How do you grip a protein surface that is crowded with lysines at one end and oily at the other? Each lysine offers a positive charge on a flexible hydrocarbon stalk, while the neighboring stretch mixes aromatic rings, leucines and methionines with a few glutamates. That is the problem posed by our target, a GapR-like DNA-binding domain-containing protein from Alphaproteobacteria. Nobody has measured binding here; every structure and outcome comes from computational prediction.

Here is the target: MGGGSVAADELRLLIERAERLEEEKKGIAEDIKDVFAEGKSRGYDTKAMKKIMAIRKKPKEAWQEEESILETYMTALGMI

And here is our starting minibinder, 77 residues long: SEIEEIIEILNEILDLIVDAQFDFLKFVLKGAENPKLSKDQKIKLTQDRRAFVKDSDKVFNSIVDIIEELEEIEDQQ

Folding the sequences together gives this model.
């Protein structure tokens, strides 16, 4: 069979799929950069924006519950 | 391309910094629930967390500054 083996064709197709996805990823990264540029132009703090995004990668309940418990303990200890 | 790779790594570091802050919060909460710790030891843990968050936020913000400078360089080629 001309043009290569079945295994070589499969490898080529996998590589090409990964390459296309890498190009899409670069486009999404550029879109995210544009969102931050817009936020900055509207007066938002891009450092705070990135911090909020990182925080929200945790489950919402985990963050809210843990901080509420800490506030309760800090109040009981007379720290706030 | 190399700049893009560095930016990706720096964004991953930002996530790791927040993960560390969250893990310290959990550690402090475990300490607050530990009957073997004195009141002063529990206060110390909370103060240490506050100092860690303050210091690690400075690193976080510096990394954001670096990312923005690298993005500007990349826009200029």
């Amino acid at each position: 069979m001309g043009g290569g083996s079945v295994a070589a064709d499969e490898l080529r197709l996998l590589i090409e799929r990964a390459e296309r996805l890498e190009e899409e990823k670069k486009g999404i990264a550029e879109d995210i950069k544009d969102v931050f540029a817009e936020g900055k132009s509207r007066g938002y703090d891009t450092k705070a924006m990135k911090k909020i995004m990182a925080i929200r990668k945790k489950p919402k309940e985990a963050w809210q519950e843990e901080e509420s418990i800490l506030e309760t303990y800090m109040t009981a200890l007379g720290m706030i | 391309s190399e700049i893009e790779e560095i930016i990706e790594i720096l964004n991953e570091i930002l996530d790791l910094i927040v993960d560390a802050q969250f893990d310290f919060l959990k550690f402090v909460l475990k300490g607050a629930e530990n009957p073997k710790l004195s009141k002063d030891q529990k206060i110390k843990l909370t103060q240490d967390r506050r100092a860690f968050v303050k210091d690690s936020d400075k690193v976080f913000n510096s990394i954001v500054d670096i990312i923005e400078e690298l993005e500007e360089i990349e826009d200029q080629q």

The binder meets the target with two helices. At each step we edit the best design so far, which I call the reference, and compare the result against it. Edited positions always belong to the binder.

We begin with V to Y at position 64 and E to Q at position 68, both on the second helix. Predicted binding under these edits is impaired. In the reference, V64 rests against the target's K47 and K50, while E68 forms a salt bridge with target K40 and a hydrogen bond to target T46. The variant cannot be placed reliably, so I have no new contacts to describe. Added bulk or lost charge could be responsible, and we keep neither edit.

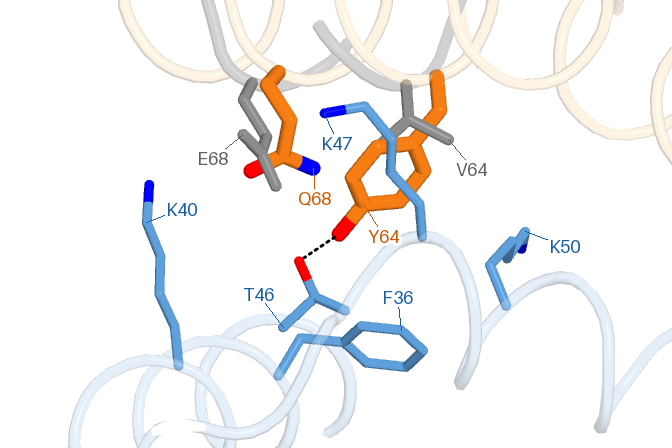
V to Y at position 64 and E to Q at position 68 near target K40, T46, K47 and K50, with old side chains gray, new ones orange and target residues blue. Here and below, any dashes link polar atoms that lie close in one sampled model; the description keeps to bonds found in a majority of the models.

Now take D to F at position 15 and N to Y at position 61. The modelled complex is likely looser than with the reference. D15, on the first helix, lies against target K57 and pairs with its charge; N61, on the second, touches target K47. Phenylalanine cannot form that salt bridge, but with two edits and an uncertain binding geometry, we cannot divide the blame. The reference stands.

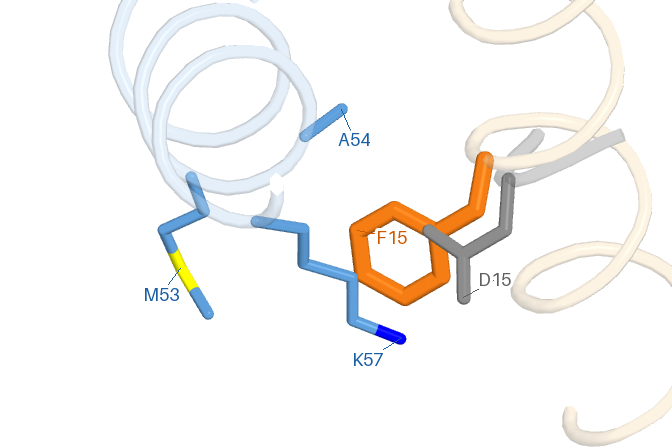
D to F at position 15, beside target M53, A54 and K57.

Next, F to R at position 22, on the first helix. The predicted direction for binding: essentially none. The phenylalanine sits among target K58, A62, W63 and E66. Arginine keeps the W63 contact and forms a salt bridge with E66, while the binder's V18 loses touch with target K51. Perhaps the charge pair repays the lost packing. We keep phenylalanine.

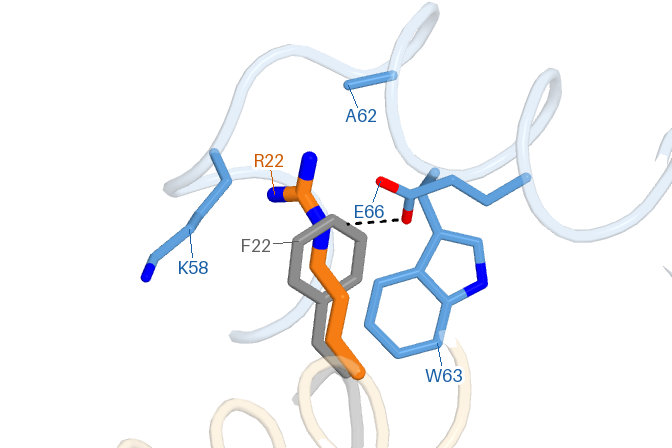
F to R at position 22, among target K58, A62, W63 and E66.

From what the model says, I to A at position 43 likely has little effect on binding. On the second helix, both the old and the new side chain reach target M79, and the binder's K42 picks up a contact with target L77. The full bulk of isoleucine seems dispensable, but with nothing gained overall, it stays.

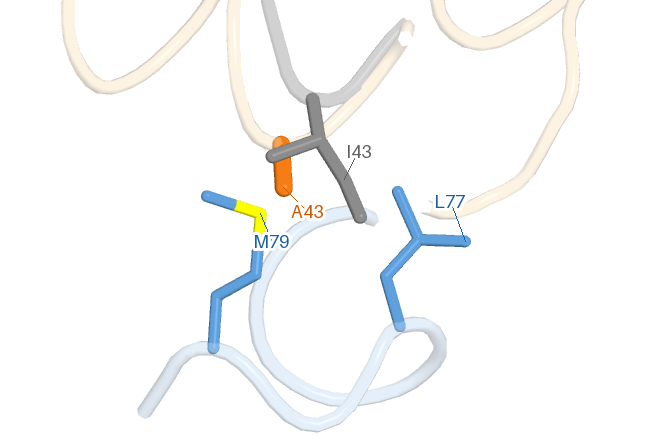
I to A at position 43, with target L77 and M79.

If we introduce E to I at position 33, what we expect to see is steady binding. Either side chain leans on target Y73 from the first helix, which suggests that this contact needs no charge. Elsewhere, a salt bridge forms between binder E74 and target K33, while the one between binder E4 and target K26 disappears. We leave the reference alone.

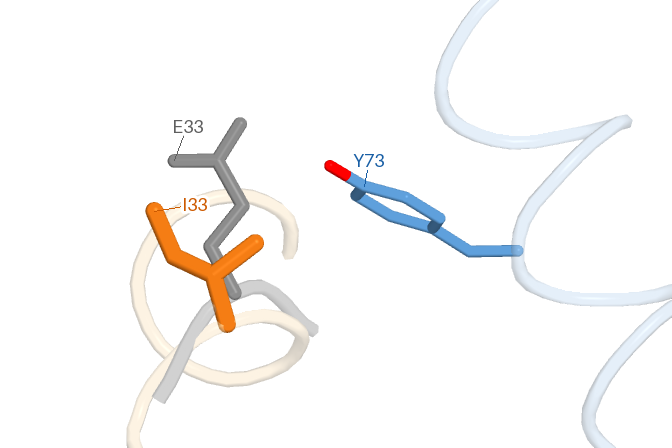
E to I at position 33, next to target Y73.

E to Q at position 71 is predicted to be a wash. This second-helix glutamate lies along target K33 without forming a salt bridge, and glutamine does the same. The two have similar length and shape, which may be all that this contact asks for. Glutamate remains.

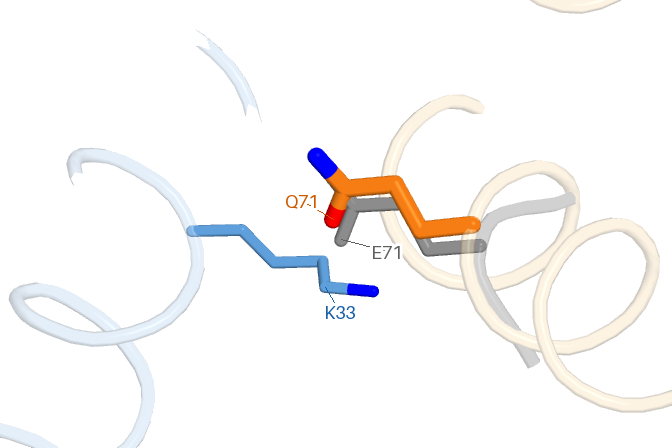
E to Q at position 71, next to target K33.

Our next step combines R to L at position 50 with I to E at position 66. Predicted binding under this pair is improved. Both are on the second helix, where R50 only grazes target M74, and I66, like the new L50 and E66, has no lasting contact with the target. So the contacts don't explain the gain. Both edits make the binder more negative, which might suit a lysine-rich site, but neither can be credited alone. The pair enters the reference.

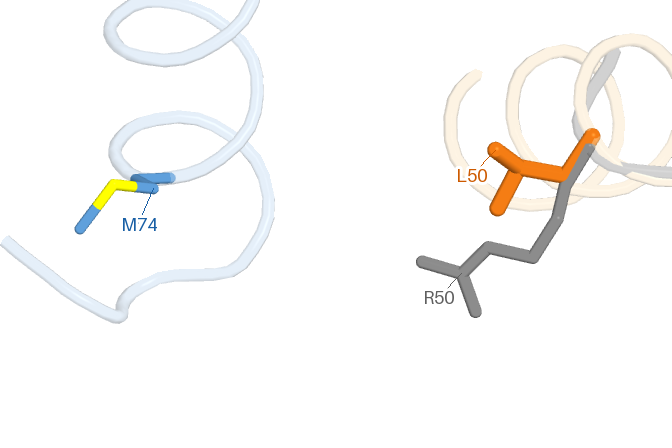
R to L at position 50, near target M74.

Consider F to D at position 60, on the second helix. The modelled complex is likely far looser than with the reference. The ring of F60 lies against target K50 and K51, and with aspartate no dependable binding arrangement emerges. You might expect an acid to suit two lysines, but their stalks are nonpolar, and the ring probably covers them in a way that a short carboxylate cannot. We retain F60.

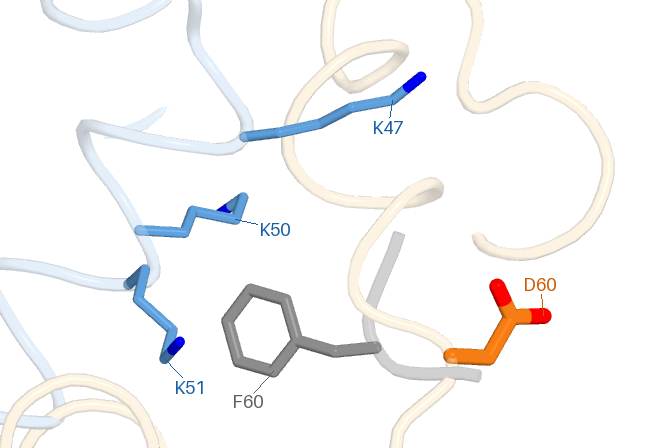
D replacing F at position 60, laid onto the earlier design's pose, with target K47, K50 and K51.

Now D to F at position 57, together with E to Q at position 68. The predicted direction for binding: sharply downward. In the reference, these second-helix acids form salt bridges with target K51 and K40, respectively. Both charges are gone in the variant, whose placement is uncertain. Losing those pairings is a plausible cause, though the new ring could also interfere. Both edits are dropped.

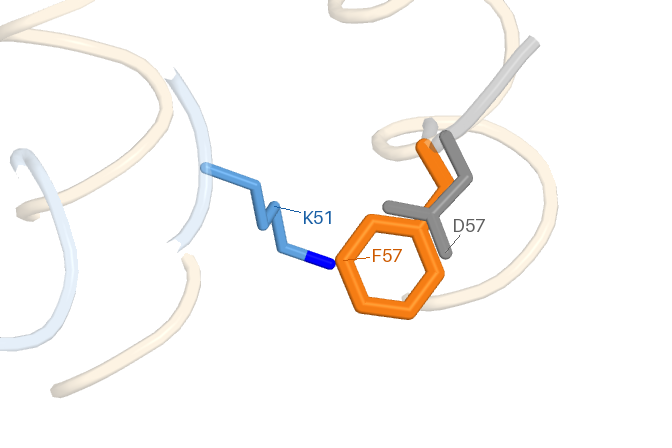
D to F at position 57, laid onto the earlier design's pose, beside target K51.

According to the model, A to L at position 32 likely enhances binding. The alanine, on the first helix, already touches target Y73. Leucine keeps that partner and presumably covers more of its aromatic ring. The binder's E33 also settles against Y73, and its R49 against target L70. We carry L32 forward.

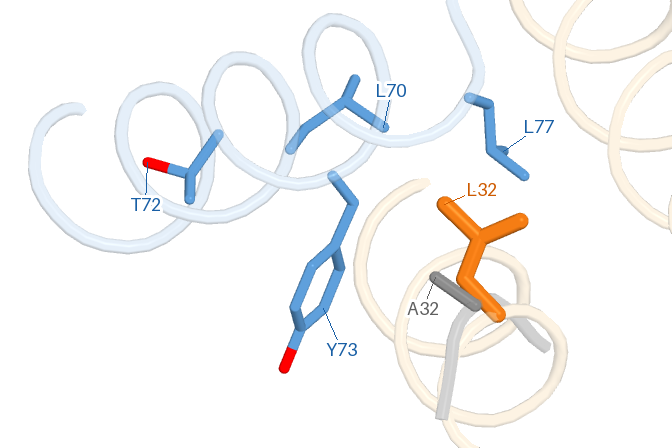
A to L at position 32, with target L70, T72, Y73 and L77.

If we introduce D to Q at position 19, we expect to see looser binding. On the first helix, a salt bridge to target K58 becomes a hydrogen bond from a neutral amide, so the charge itself probably matters. Other contacts move too: binder K26 and K42 meet target E66 and L77, while binder L29 and E33 give up interactions with target Y73. Aspartate stays.

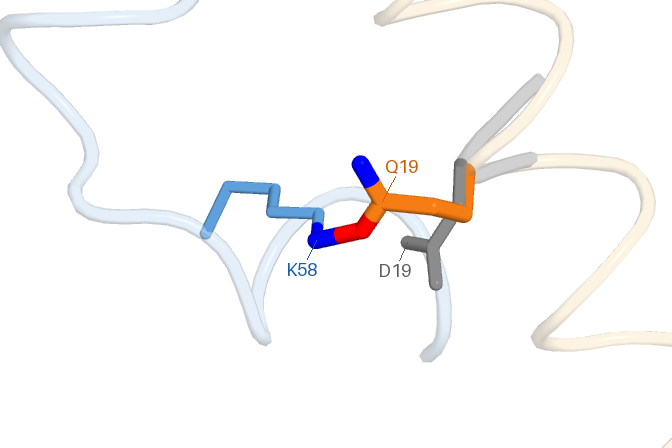
D to Q at position 19, beside target K58.

F to M at position 60 is likely a setback, the prediction says. Where phenylalanine touches target K50 and K51, methionine reaches only K51. There are gains elsewhere, including a hydrogen bond from binder N61 to K51, and losses, including the salt bridge from binder E4 to target K26. Taken with the aspartate result, this suggests that being nonpolar is not enough and that the broad ring matters. We keep it.

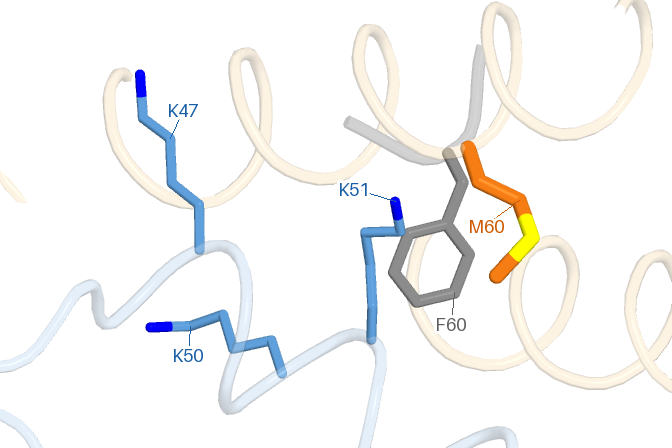
F to M at position 60, with target K47, K50 and K51.

Under N to V at position 11, predicted binding is impaired. This first-helix asparagine makes a hydrogen bond to target K50. Valine has no polar side-chain group and finds no stable partner, and the binder's L29 and E33 again lose interactions with target Y73. The missing hydrogen bond at K50 is the simplest explanation, and N11 remains.

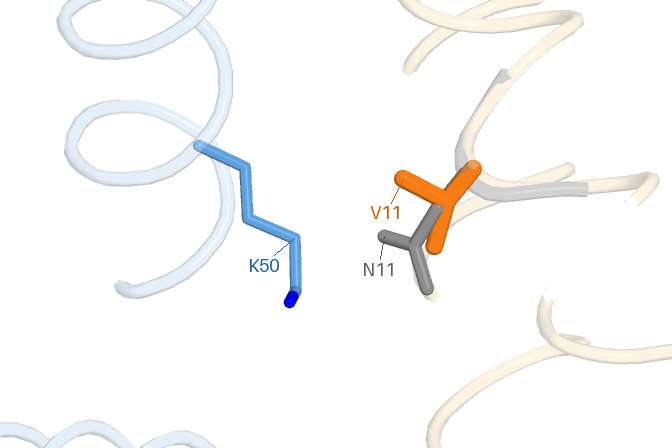
N to V at position 11, near target K50.

We return to N to Y at position 61, this time alone. The computed complex is likely looser than with the reference. Tyrosine touches target K47, as asparagine does; binder R49 leaves target L70, and binder K42 reaches target L77. Those contacts offer no clear cause, though the result suggests that this edit may have contributed when it was paired earlier. We set it aside.

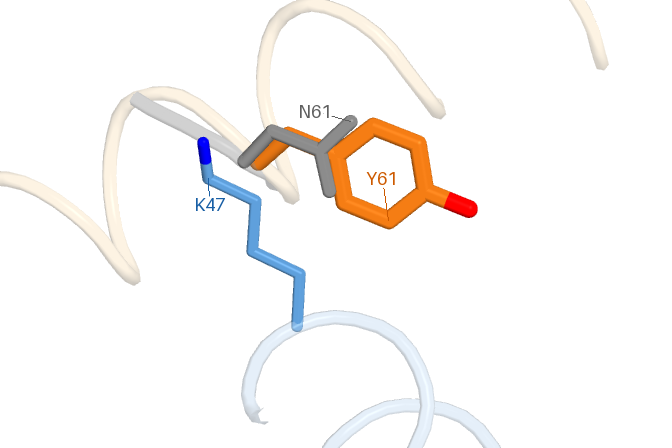
N to Y at position 61, beside target K47.

Next come Q to M at position 21 and L to Q at position 32, both on the first helix. The predicted direction for binding: steeply downward. In the reference, Q21 hydrogen-bonds to target K51 and rests on target W63, while L32 meets target Y73. In the variant the binder shifts: M21 now meets Y73, Q32 has no lasting partner, and binder F22 and L25 move onto target I69. Exchanging polar and nonpolar character at these positions may upset the alignment, though we cannot separate the edits. Neither is kept.

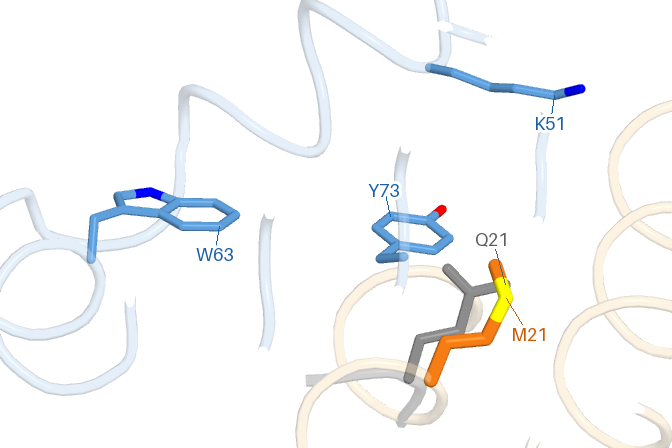
Q to M at position 21, with target K51, W63 and Y73.

From what the model says, N to Q at position 61 with E to D at position 71 likely diminishes binding a great deal. The original residues touch target K47 and K33, respectively, and the variant has no trustworthy placement. Each edit merely adds or removes a methylene group. Reach may matter, but the contacts don't account for so large a loss. The reference is unchanged.

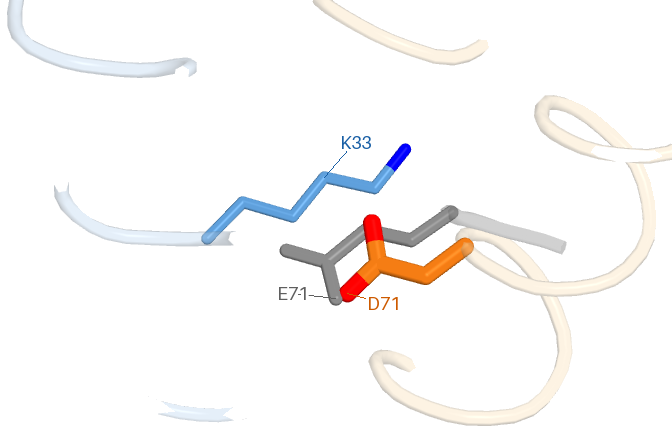
E to D at position 71, beside target K33.

If we introduce V to E at position 64, the expected result is looser binding. Glutamate keeps valine's contacts with target K47 and K50 and even adds a salt bridge to K50. My inference is that stripping water from a carboxylate between those stalks costs more than the pairing returns. A preference for a compact nonpolar residue would also fit the earlier tyrosine variant. Valine stays.

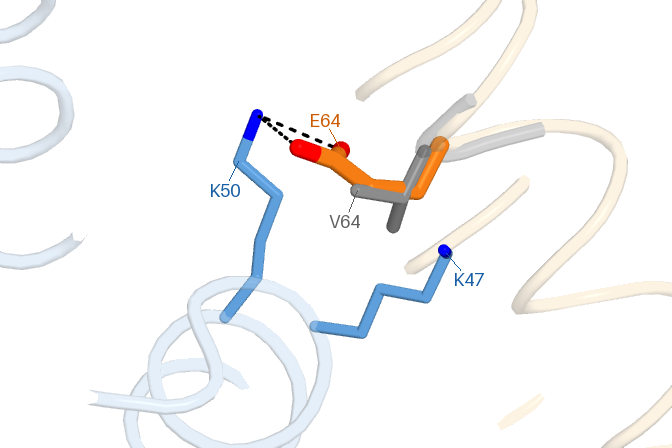
V to E at position 64, with target K47 and K50.

T to I at position 46 is predicted to be an improvement. The binder's threonine, on the second helix, touches target M74 and M79. Isoleucine holds both and extends to target L70, although binder R49 lets go of L70 and binder E33 of target Y73. Replacing a hydroxyl with hydrocarbon probably suits this oily patch. I46 joins the reference.

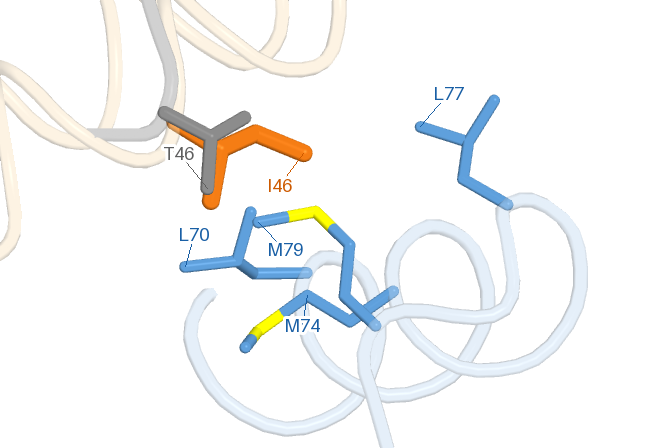
T to I at position 46, among target L70, M74, L77 and M79.

Under N to E at position 61, predicted binding is preserved. Like asparagine, glutamate lies against target K47, and no salt bridge appears, which may be why the added charge buys nothing. We keep asparagine.

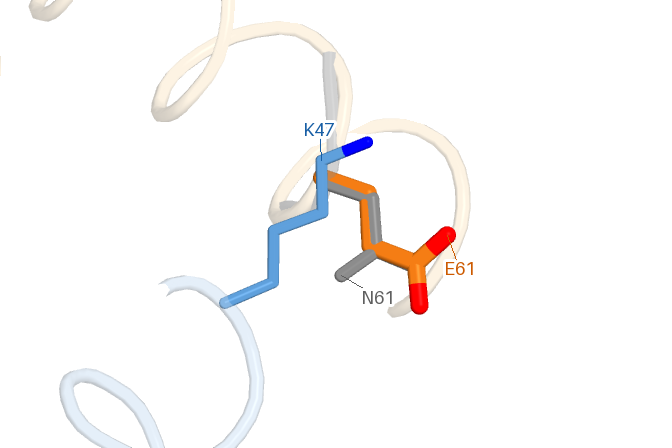
N to E at position 61, beside target K47.

The best design therefore carries A to L at position 32, T to I at position 46, R to L at position 50 and I to E at position 66. It is predicted to bind far better than the starting design, and its interface is modelled with confidence.

Here is its sequence: SEIEEIIEILNEILDLIVDAQFDFLKFVLKGLENPKLSKDQKIKLIQDRLAFVKDSDKVFNSIVDEIEELEEIEDQQ

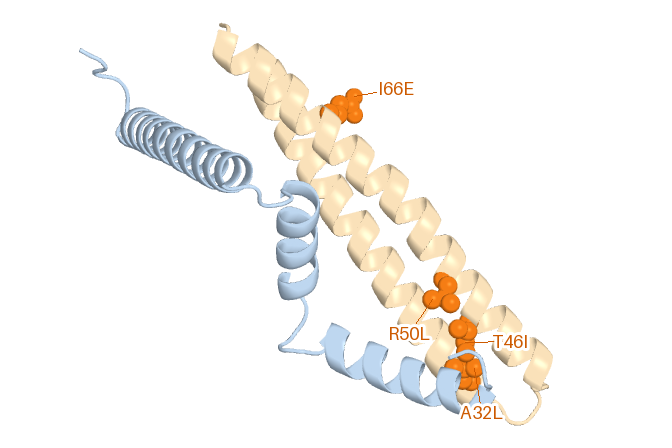
The whole final complex, with the target pale blue, the binder pale orange and the side chains that differ from the start as orange spheres.

So what does this target want? On its oily stretch, the predictions favor substantial aliphatic side chains: leucine at binder position 32 against target Y73, and isoleucine at 46 against target L70, M74 and M79. Binder V18, F22, L25 and L29 continue that packing, though of these only position 22 is tested, and it tolerates arginine. Positions 33 and 43 also accept the replacements tried.

Among the lysines, the predictions favor serving both tip and stalk. For the tips, keep an acid at binder position 19 for target K58 and a hydrogen-bonding amide at 11 for target K50. The acids at 15, 57 and 68 and the glutamine at 21 also look worth keeping, though that evidence comes from paired edits. For the stalks, keep an aromatic ring at 60 and a compact nonpolar residue at 64. Outside the steady contacts, the binder's L50 and E66 are favored as a pair.

The predictions argue against tyrosine at 61, against neutralizing established salt bridges, and against putting an acid at 60 or 64 simply because a lysine is nearby. Before choosing a partner for a lysine, ask which part of it the binder touches.